The starting design was an 82-residue minibinder that found no well-defined resting place on its target, ferrous iron transport protein B from Longibaculum muris (the sequence may cover just one domain).

Target sequence: MNPHEHHCQVIAIVGYPQTGKKTIIHYLSSLHPQDQFIPFHVTPDNYNNIAKMISSFHCHQIVIVCYAGQFKRDLKLFTHIHPYFQNIIVCLNFMDQAYLQQIDIPLYPLAQFLQVPLITTIAHQHKGLSLLEFCLYHRKRPTIEKSQ

Starting design: MKIEKYIIKYDDEIKGYLYIFRDEEDEDKFTAILKDLDGEELMRVDSKGNIIVEDDKLIKLLEFLEKIGMPLSEFIDEILKL

Folding the sequences together gives this model.
């Protein structure tokens, strides 16, 4: 059997309520039914212990889902999770609402601070979700070739 | 001002174009403009990593990034290496 044909991963989907975790899990699980996508709903009661809760499930990858309109609040989760895990992806969801609210998100400086993949999505419109899937499963990369 | 044109390909298909406007006296100073196949400007980024996306181009930018399979931050890193 080819070892890459049956790759069973456990992937944590972490975030505050109503950040779009359910939509993201539905999308990913439909494409990768062999993998387990576990939601972790952050609350005031578990906020300081979220990394410990995740670690008990032996997750291969972690997706931190943030509401883009509250990115400063939601990205604090990264600081609680990052020291304990490899393979973290940050997803800023509801980018359409952040745009409508005229929220300025400094995407490149933020990505430089995080040092992990930063994905922007409008999950309810299925925009950006294939990028999240690419980052989780290591797809082909583009080339940038000089025309002259 | 020196102008360089790059072709962005994914899976051997052209997905867009990158135009780099480089300072003749300081080659480390530039502005890059990303255009789709229709010639529409999707994004500008300068050599310091400052990004400008006009109000009505966000969705098209997200669609472009999906077509090339690369998150924005990684794409910016690649541009800054040029």
């Amino acid at each position: 059997m080819n070892p890459h044909e049956h790759h069973c991963q456990v992937i944590a989907i972490v975030g505050y309520p109503q950040t779009g975790k359910k939509t993201i899990i539905h999308y990913l699980s439909s494409l990768h039914p062999q993998d387990q996508f576990i939601p972790f709903h952050v609350t005031p009661d578990n906020y300081n212990n979220i990394a410990k809760m995740i670690s008990s499930f032996h997750c291969h990858q972690i997706v931190i889902v943030c509401y883009a309109g509250q990115f400063k609040r939601d990205l604090k989760l990264f600081t609680h999770i990052h020291p304990y895990f490899q393979n973290i992806i940050v997803c800023l969801n509801f980018m359409d609402q952040a745009y409508l609210q005229q929220i300025d998100i400094p995407l490149y400086p933020l990505a430089q601070f995080l040092q992990v993949p930063l994905i922007t999505t409008i999950a309810h419109q299925h925009k950006g979700l294939s990028l999240l899937e690419f980052c989780l499963y290591h797809r082909k990369r583009p080339t940038i070739e000089k025309s002259q | 001002m020196k102008i360089e044109k790059y072709i962005i390909k994914y899976d051997d298909e052209i997905k867009g174009y990158l135009y780099i406007f480089r300072d003749e006296e300081d080659e480390d100073k530039f502005t890059a403009i990303l255009k789709d196949l229709d010639g529409e400007e999707l994004m500008r980024v300068d050599s310091k990593g400052n990004i400008i996306v006009e109000d009505d181009k966000l969705i098209k930018l997200l669609e472009f990034l999906e077509k090339i399979g690369m998150p924005l931050s990684e794409f910016i890193d690649e541009i800054l290496k040029l």

Structures and effects on binding were all computed, and none was measured. Each trial made one substitution in the binder and was compared with the current lead, initially the starting design.

Trial 1 made D55M in the binder's first helix, where the aspartate had no contacts that could be assigned with confidence. The predicted hold on the target was tighter, and the variant became the current lead. M55 lay against target Y99 and L100. Replacing a charge with a flexible nonpolar chain probably let the helix settle on this hydrophobic patch.

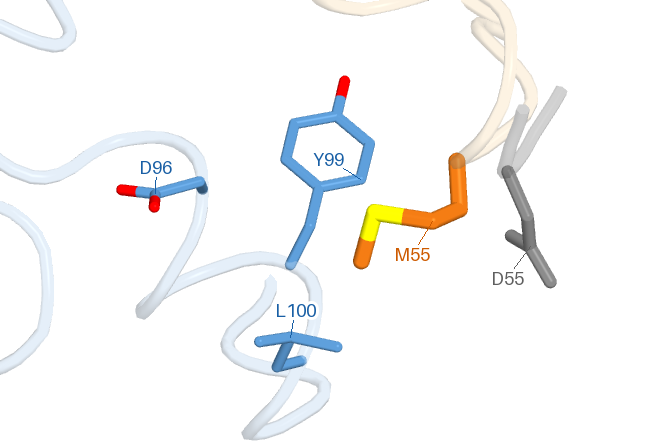
D55M beside target D96, Y99 and L100, with the old side chain gray, the new one orange and target residues blue. Each close-up shows one of several predicted models, with close polar atoms joined by dashes; the text counts only contacts that most of the models share.

Trial 2 tested Y6E in the first strand, where the tyrosine rested on target I144, E145 and K146. Predicted affinity declined steeply, and the current lead stayed. The binder no longer had a dependable pose. Glutamate probably could not replace the ring's broad packing surface, and it may also have been repelled by target E145.

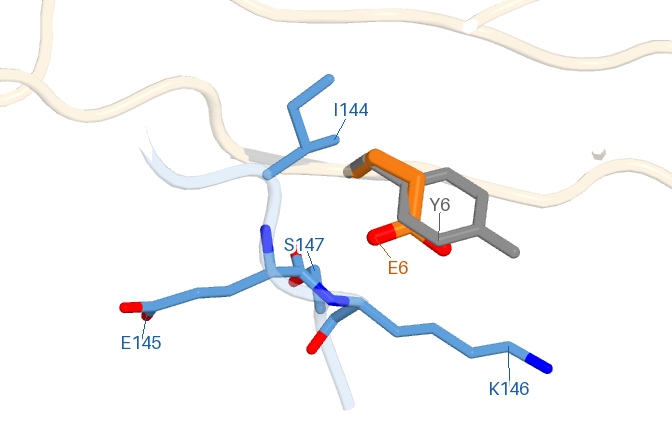
Y6E, laid onto the earlier design's pose, with target I144, E145, K146 and S147.

Trial 3 introduced L58R in the first helix, at a leucine that touched target M95, Y99 and I122. The variant was modelled as a much improved binder and became the current lead. R58 touched only Y99, but binder I59 gained target Y99 and I122, and binder I51 reached target Y108. Meanwhile M55 left target Y99, I59 left target K127, and I8 left target I144. The benefit probably came from this reseating, with arginine lying along the tyrosine while its charged tip could remain in water.

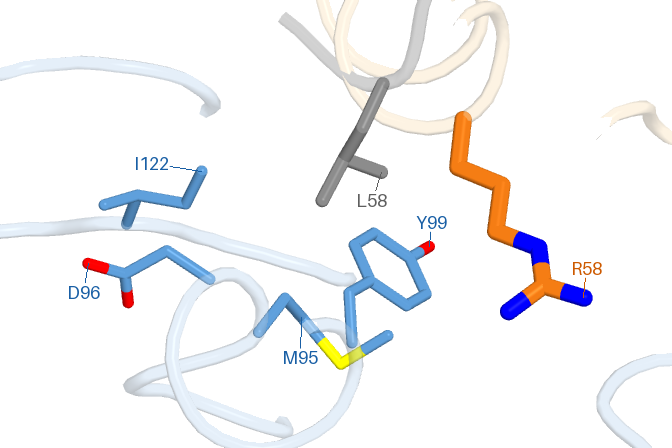
L58R with target M95, D96, Y99 and I122.

Trial 4 made G69K at a loop glycine that only grazed target L131 and F134. The computed hold was looser, so the substitution was dropped. K69 hydrogen-bonded to target S130 and packed against F134, and binder I8 regained target I144. These added contacts did not explain the loss, though the loop may have needed a backbone shape that glycine adopts more easily.

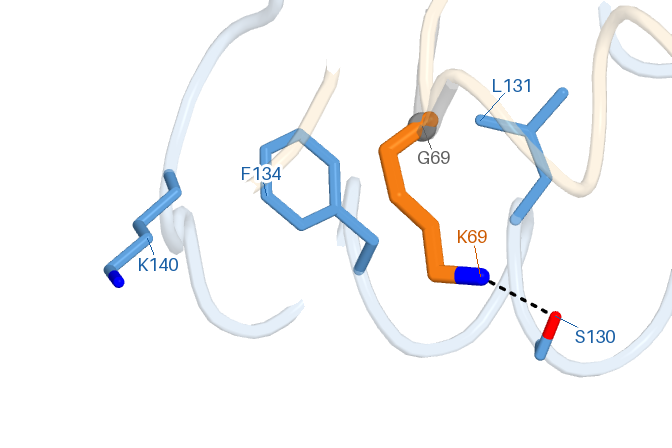
G69K with target S130, L131, F134 and K140.

Trial 5 tested Y10F in the first strand, where the ring sat against target F134, K140, R141 and P142. Predicted affinity improved, and Y10F joined D55M and L58R in the current lead. F10 kept the same four partners, so the contacts offered no explanation. Possibly the tyrosine hydroxyl had been partly shielded from water without a hydrogen bond to compensate.

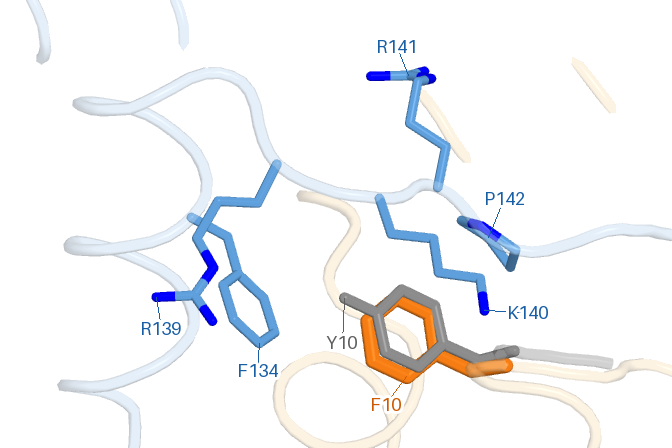
Y10F with target F134, R139, K140, R141 and P142.

Trial 6 introduced I68S in the first helix, where the isoleucine packed against target P142. The variant behaved as a weaker binder in the model and was set aside. S68 hardly reached the proline. A small polar side chain probably left that nonpolar ring poorly covered.

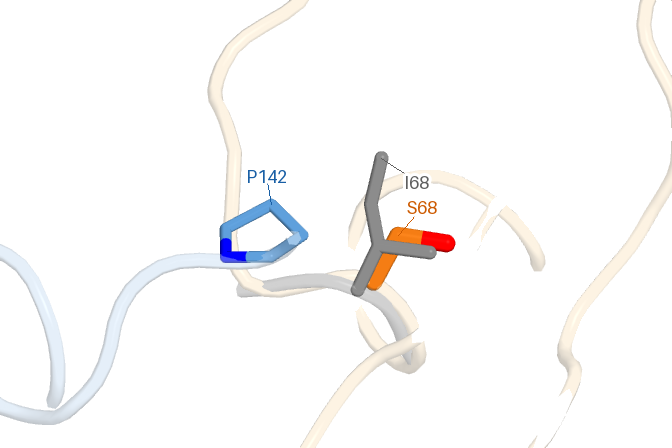
I68S with target P142.

Trial 7 made E66V in the first helix. The glutamate lay against target G128 and S130 and hydrogen-bonded to the backbone of G128, L129 and S130, as well as to the S130 side chain. The predicted hold was far looser, and the current lead stood. V66 merely brushed target G128, S130, L131 and F134. Binder L62 lost target M95 and T121, and binder E63 lost its packing on target K127, although the first strand gained a little contact. The carboxylate had probably anchored the helix by accepting hydrogen bonds at the start of a target helix, which valine cannot do.

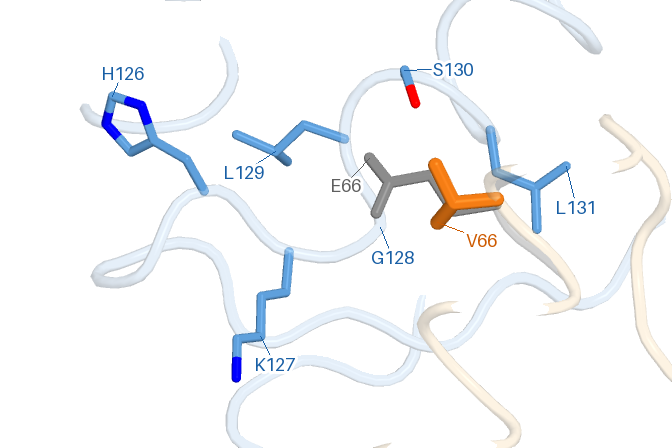
E66V with target H126, K127, G128, L129, S130 and L131.

Trial 8 tested Y6K, again at the tyrosine lying across target I144, E145 and K146. Computed affinity fell below that of the current lead, and the tyrosine was retained. K6 still touched I144 and E145 but not K146. Binder E4 also lost target K146 and binder F75 lost target I144, while binder K9 gained packing on target E145. Since both charges had fared worse here, the aromatic surface was probably what mattered.

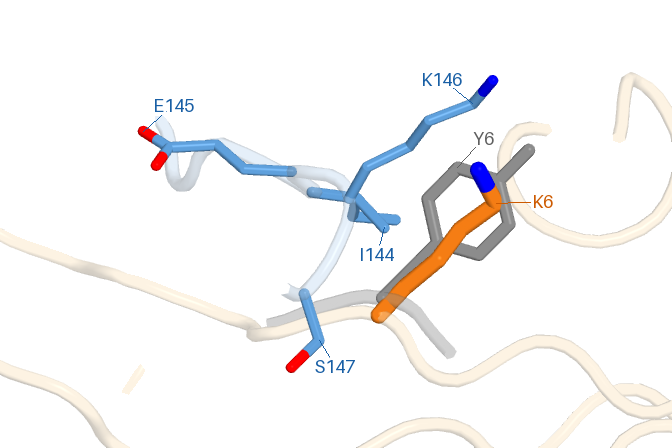
Y6K with target I144, E145, K146 and S147.

Trial 9 introduced K9M in the first strand. The lysine made a backbone hydrogen bond with target T143 and a salt bridge with target E145. The variant was predicted to bind about as well as the current lead and was not adopted. M9 kept the backbone bond and gave up the salt bridge, suggesting that this charge pair added little to the pairing of the strands.

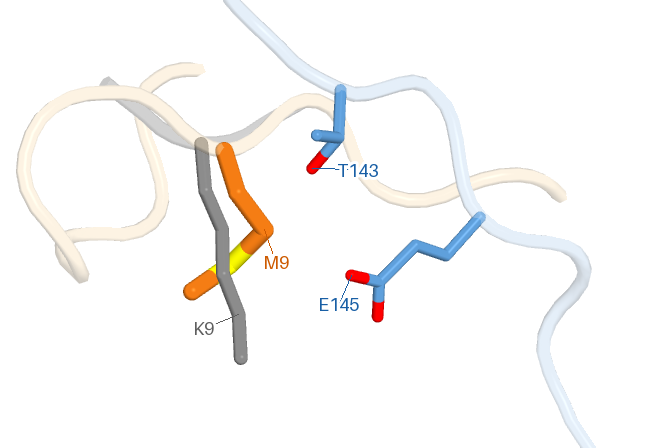
K9M with target T143 and E145.

Trial 10 made D77Y in the second helix, where the aspartate hydrogen-bonded to target Y108. The modelled hold loosened sharply, so the aspartate stayed. Y77 found no lasting partner on the target, and binder E66 lost its bond to the backbone of target L129. The short carboxylate had probably helped fix the helix in place, and a bulky ring could not reproduce its geometry.

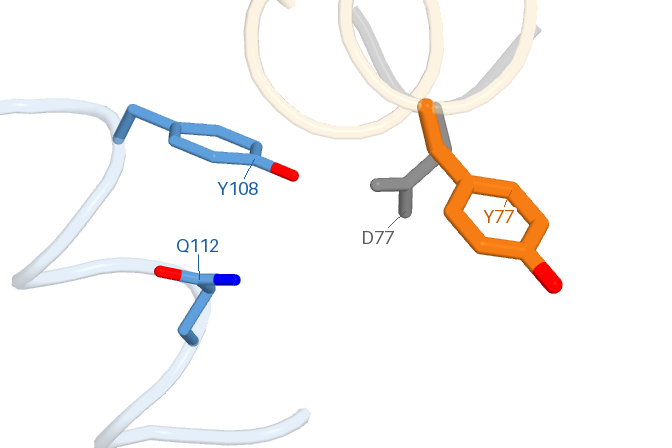
D77Y with target Y108 and Q112.

Trial 11 tested M70E at a loop methionine resting on target P142. Predicted affinity showed no real departure from the current lead, which was kept. E70 still covered P142 and formed a salt bridge with target R141. Binder E74 gained a salt bridge with target R139, and binder K9 packed on target E145. The new charge pairs may only have repaid the cost of drawing charged groups out of water.

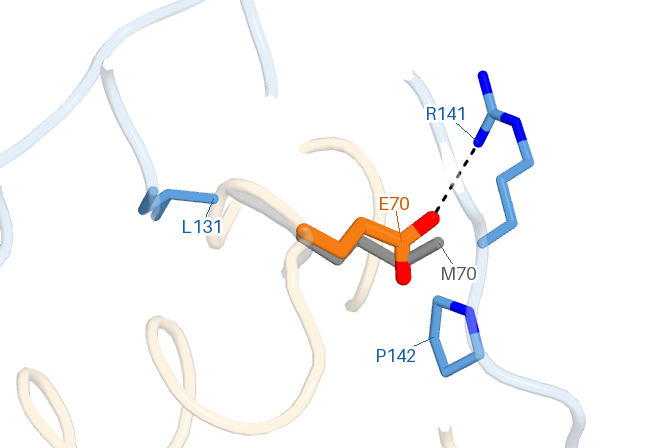
M70E with target L131, R141 and P142.

Trial 12 introduced I8V in the first strand, at a residue in only glancing contact with target T143 and I144. The variant was computed to be equivalent to the current lead and was not carried forward. V8 skimmed target P142 and T143, while binder L18 and L82 picked up target I144 and binder K9 packed on target E145. Trimming a marginal side chain apparently cost little, perhaps because other residues filled in.

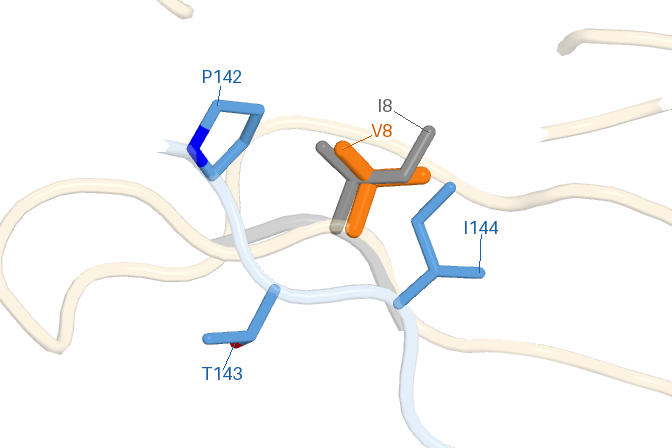
I8V with target P142, T143 and I144.

Trial 13 made D11W at a loop aspartate that formed a salt bridge with target K140. The predicted hold was neither tighter nor looser, leaving the current lead in place. W11 lay against the same lysine, and binder L18 reached target I144. Packing along the lysine's chain seemed to be an even trade for pairing with its charge.

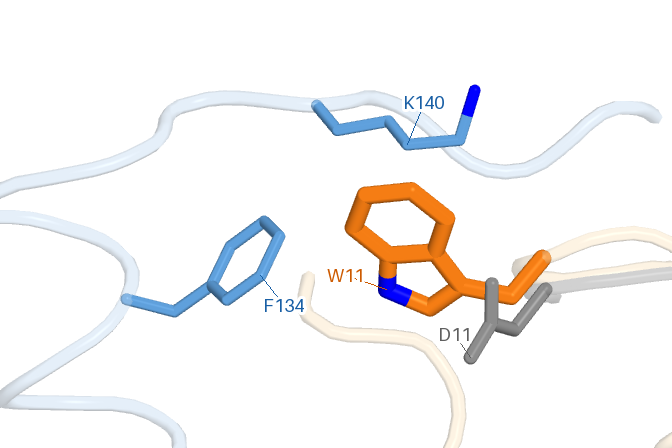
D11W with target F134 and K140.

Trial 14 tested L62F in the first helix, where the leucine nestled among target M95, T120, T121, I122 and K127. Modelled affinity declined, and the leucine was kept. F62 retained M95 and T120 but exchanged the others for target Y99 and L107. Binder I59 lost target Y99 and binder E63 lost its packing on target K127, though I8 regained target I144. The larger, rigid ring probably fitted the pocket poorly and displaced its neighbours.

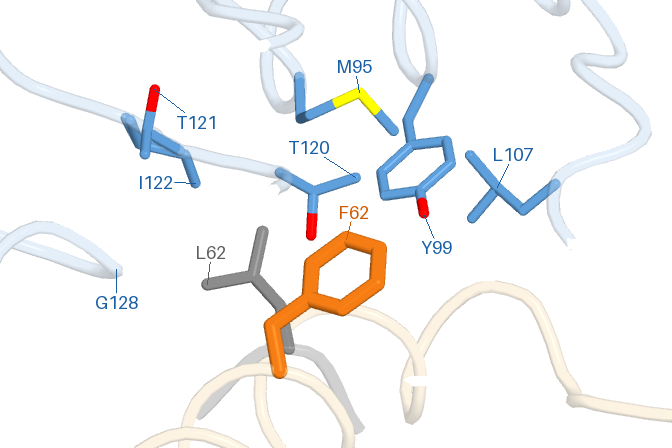
L62F with target M95, Y99, L107, T120, T121, I122 and G128.

Trial 15 introduced E4R in the first strand, where the glutamate lay against target K146. The variant was expected to bind much like the current lead and was not taken up. R4 put a positive charge near that lysine, binder E74 lost its salt bridge with target R141, and binder K9 gained packing on target E145. Water probably screened the repulsion at this edge of the interface.

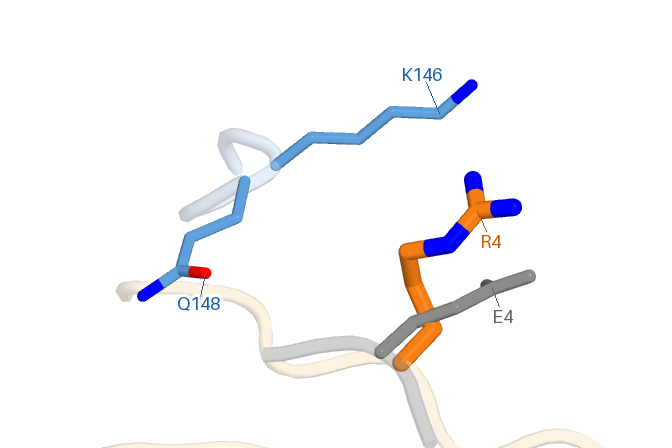
E4R with target K146 and Q148.

Trial 16 made R58I at the first-helix arginine that rested on target Y99. The predicted hold was much looser, and the arginine remained. I58 still touched Y99, but binder I59 lost target Y99 and I122, and binder F10 lost target F134. Binder M55 returned to Y99, and I8 and K9 gained contacts along the target strand. This partly reversed the shift seen with L58R, suggesting that both branched hydrophobic residues seated the helix less favorably than arginine.

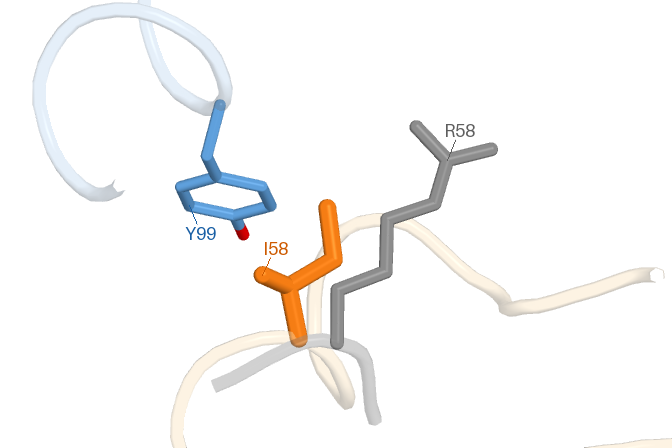
R58I with target Y99.

The best design overall was Y10F+D55M+L58R. It had a confidently modelled interface and was predicted to bind far better than the start.

Final design: MKIEKYIIKFDDEIKGYLYIFRDEEDEDKFTAILKDLDGEELMRVDSKGNIIVEMDKRIKLLEFLEKIGMPLSEFIDEILKL

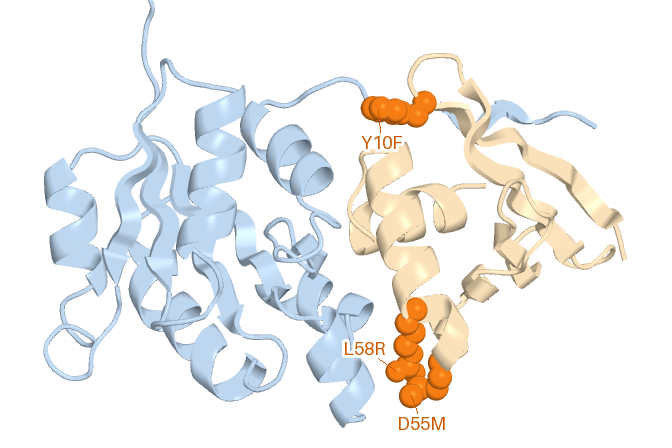
The final complex, with the target pale blue, the binder pale orange and the side chains that differ from the start as orange spheres.

The predictions favored a binder that paired its first strand with the target's, through backbone hydrogen bonds from K5, I7 and K9 to target S147, E145 and T143. That strand did best with an aromatic ring at position 6 over target I144 to K146, and with phenylalanine at 10 against target F134 and P142.

In the first helix, the predictions favored arginine at 58 on target Y99, leucine at 62 among target M95 and T120 to I122, and a nonpolar side chain at 68 on target P142. Methionine at 55 helped early, although it had lost its Y99 contact by the final design. Two carboxylates appeared to act as anchors: E66 on the backbone of target G128 to S130, and D77 on target Y108.

The choices to avoid, by these predictions, were a charge at 6, branched hydrophobic residues at 58, a bulky ring at 62, serine at 68, lysine in place of G69, and the loss of either anchor. Binder positions 4, 8, 9, 11 and 70 each tolerated the one substitution tried, and adding or removing salt bridges there made little computed difference.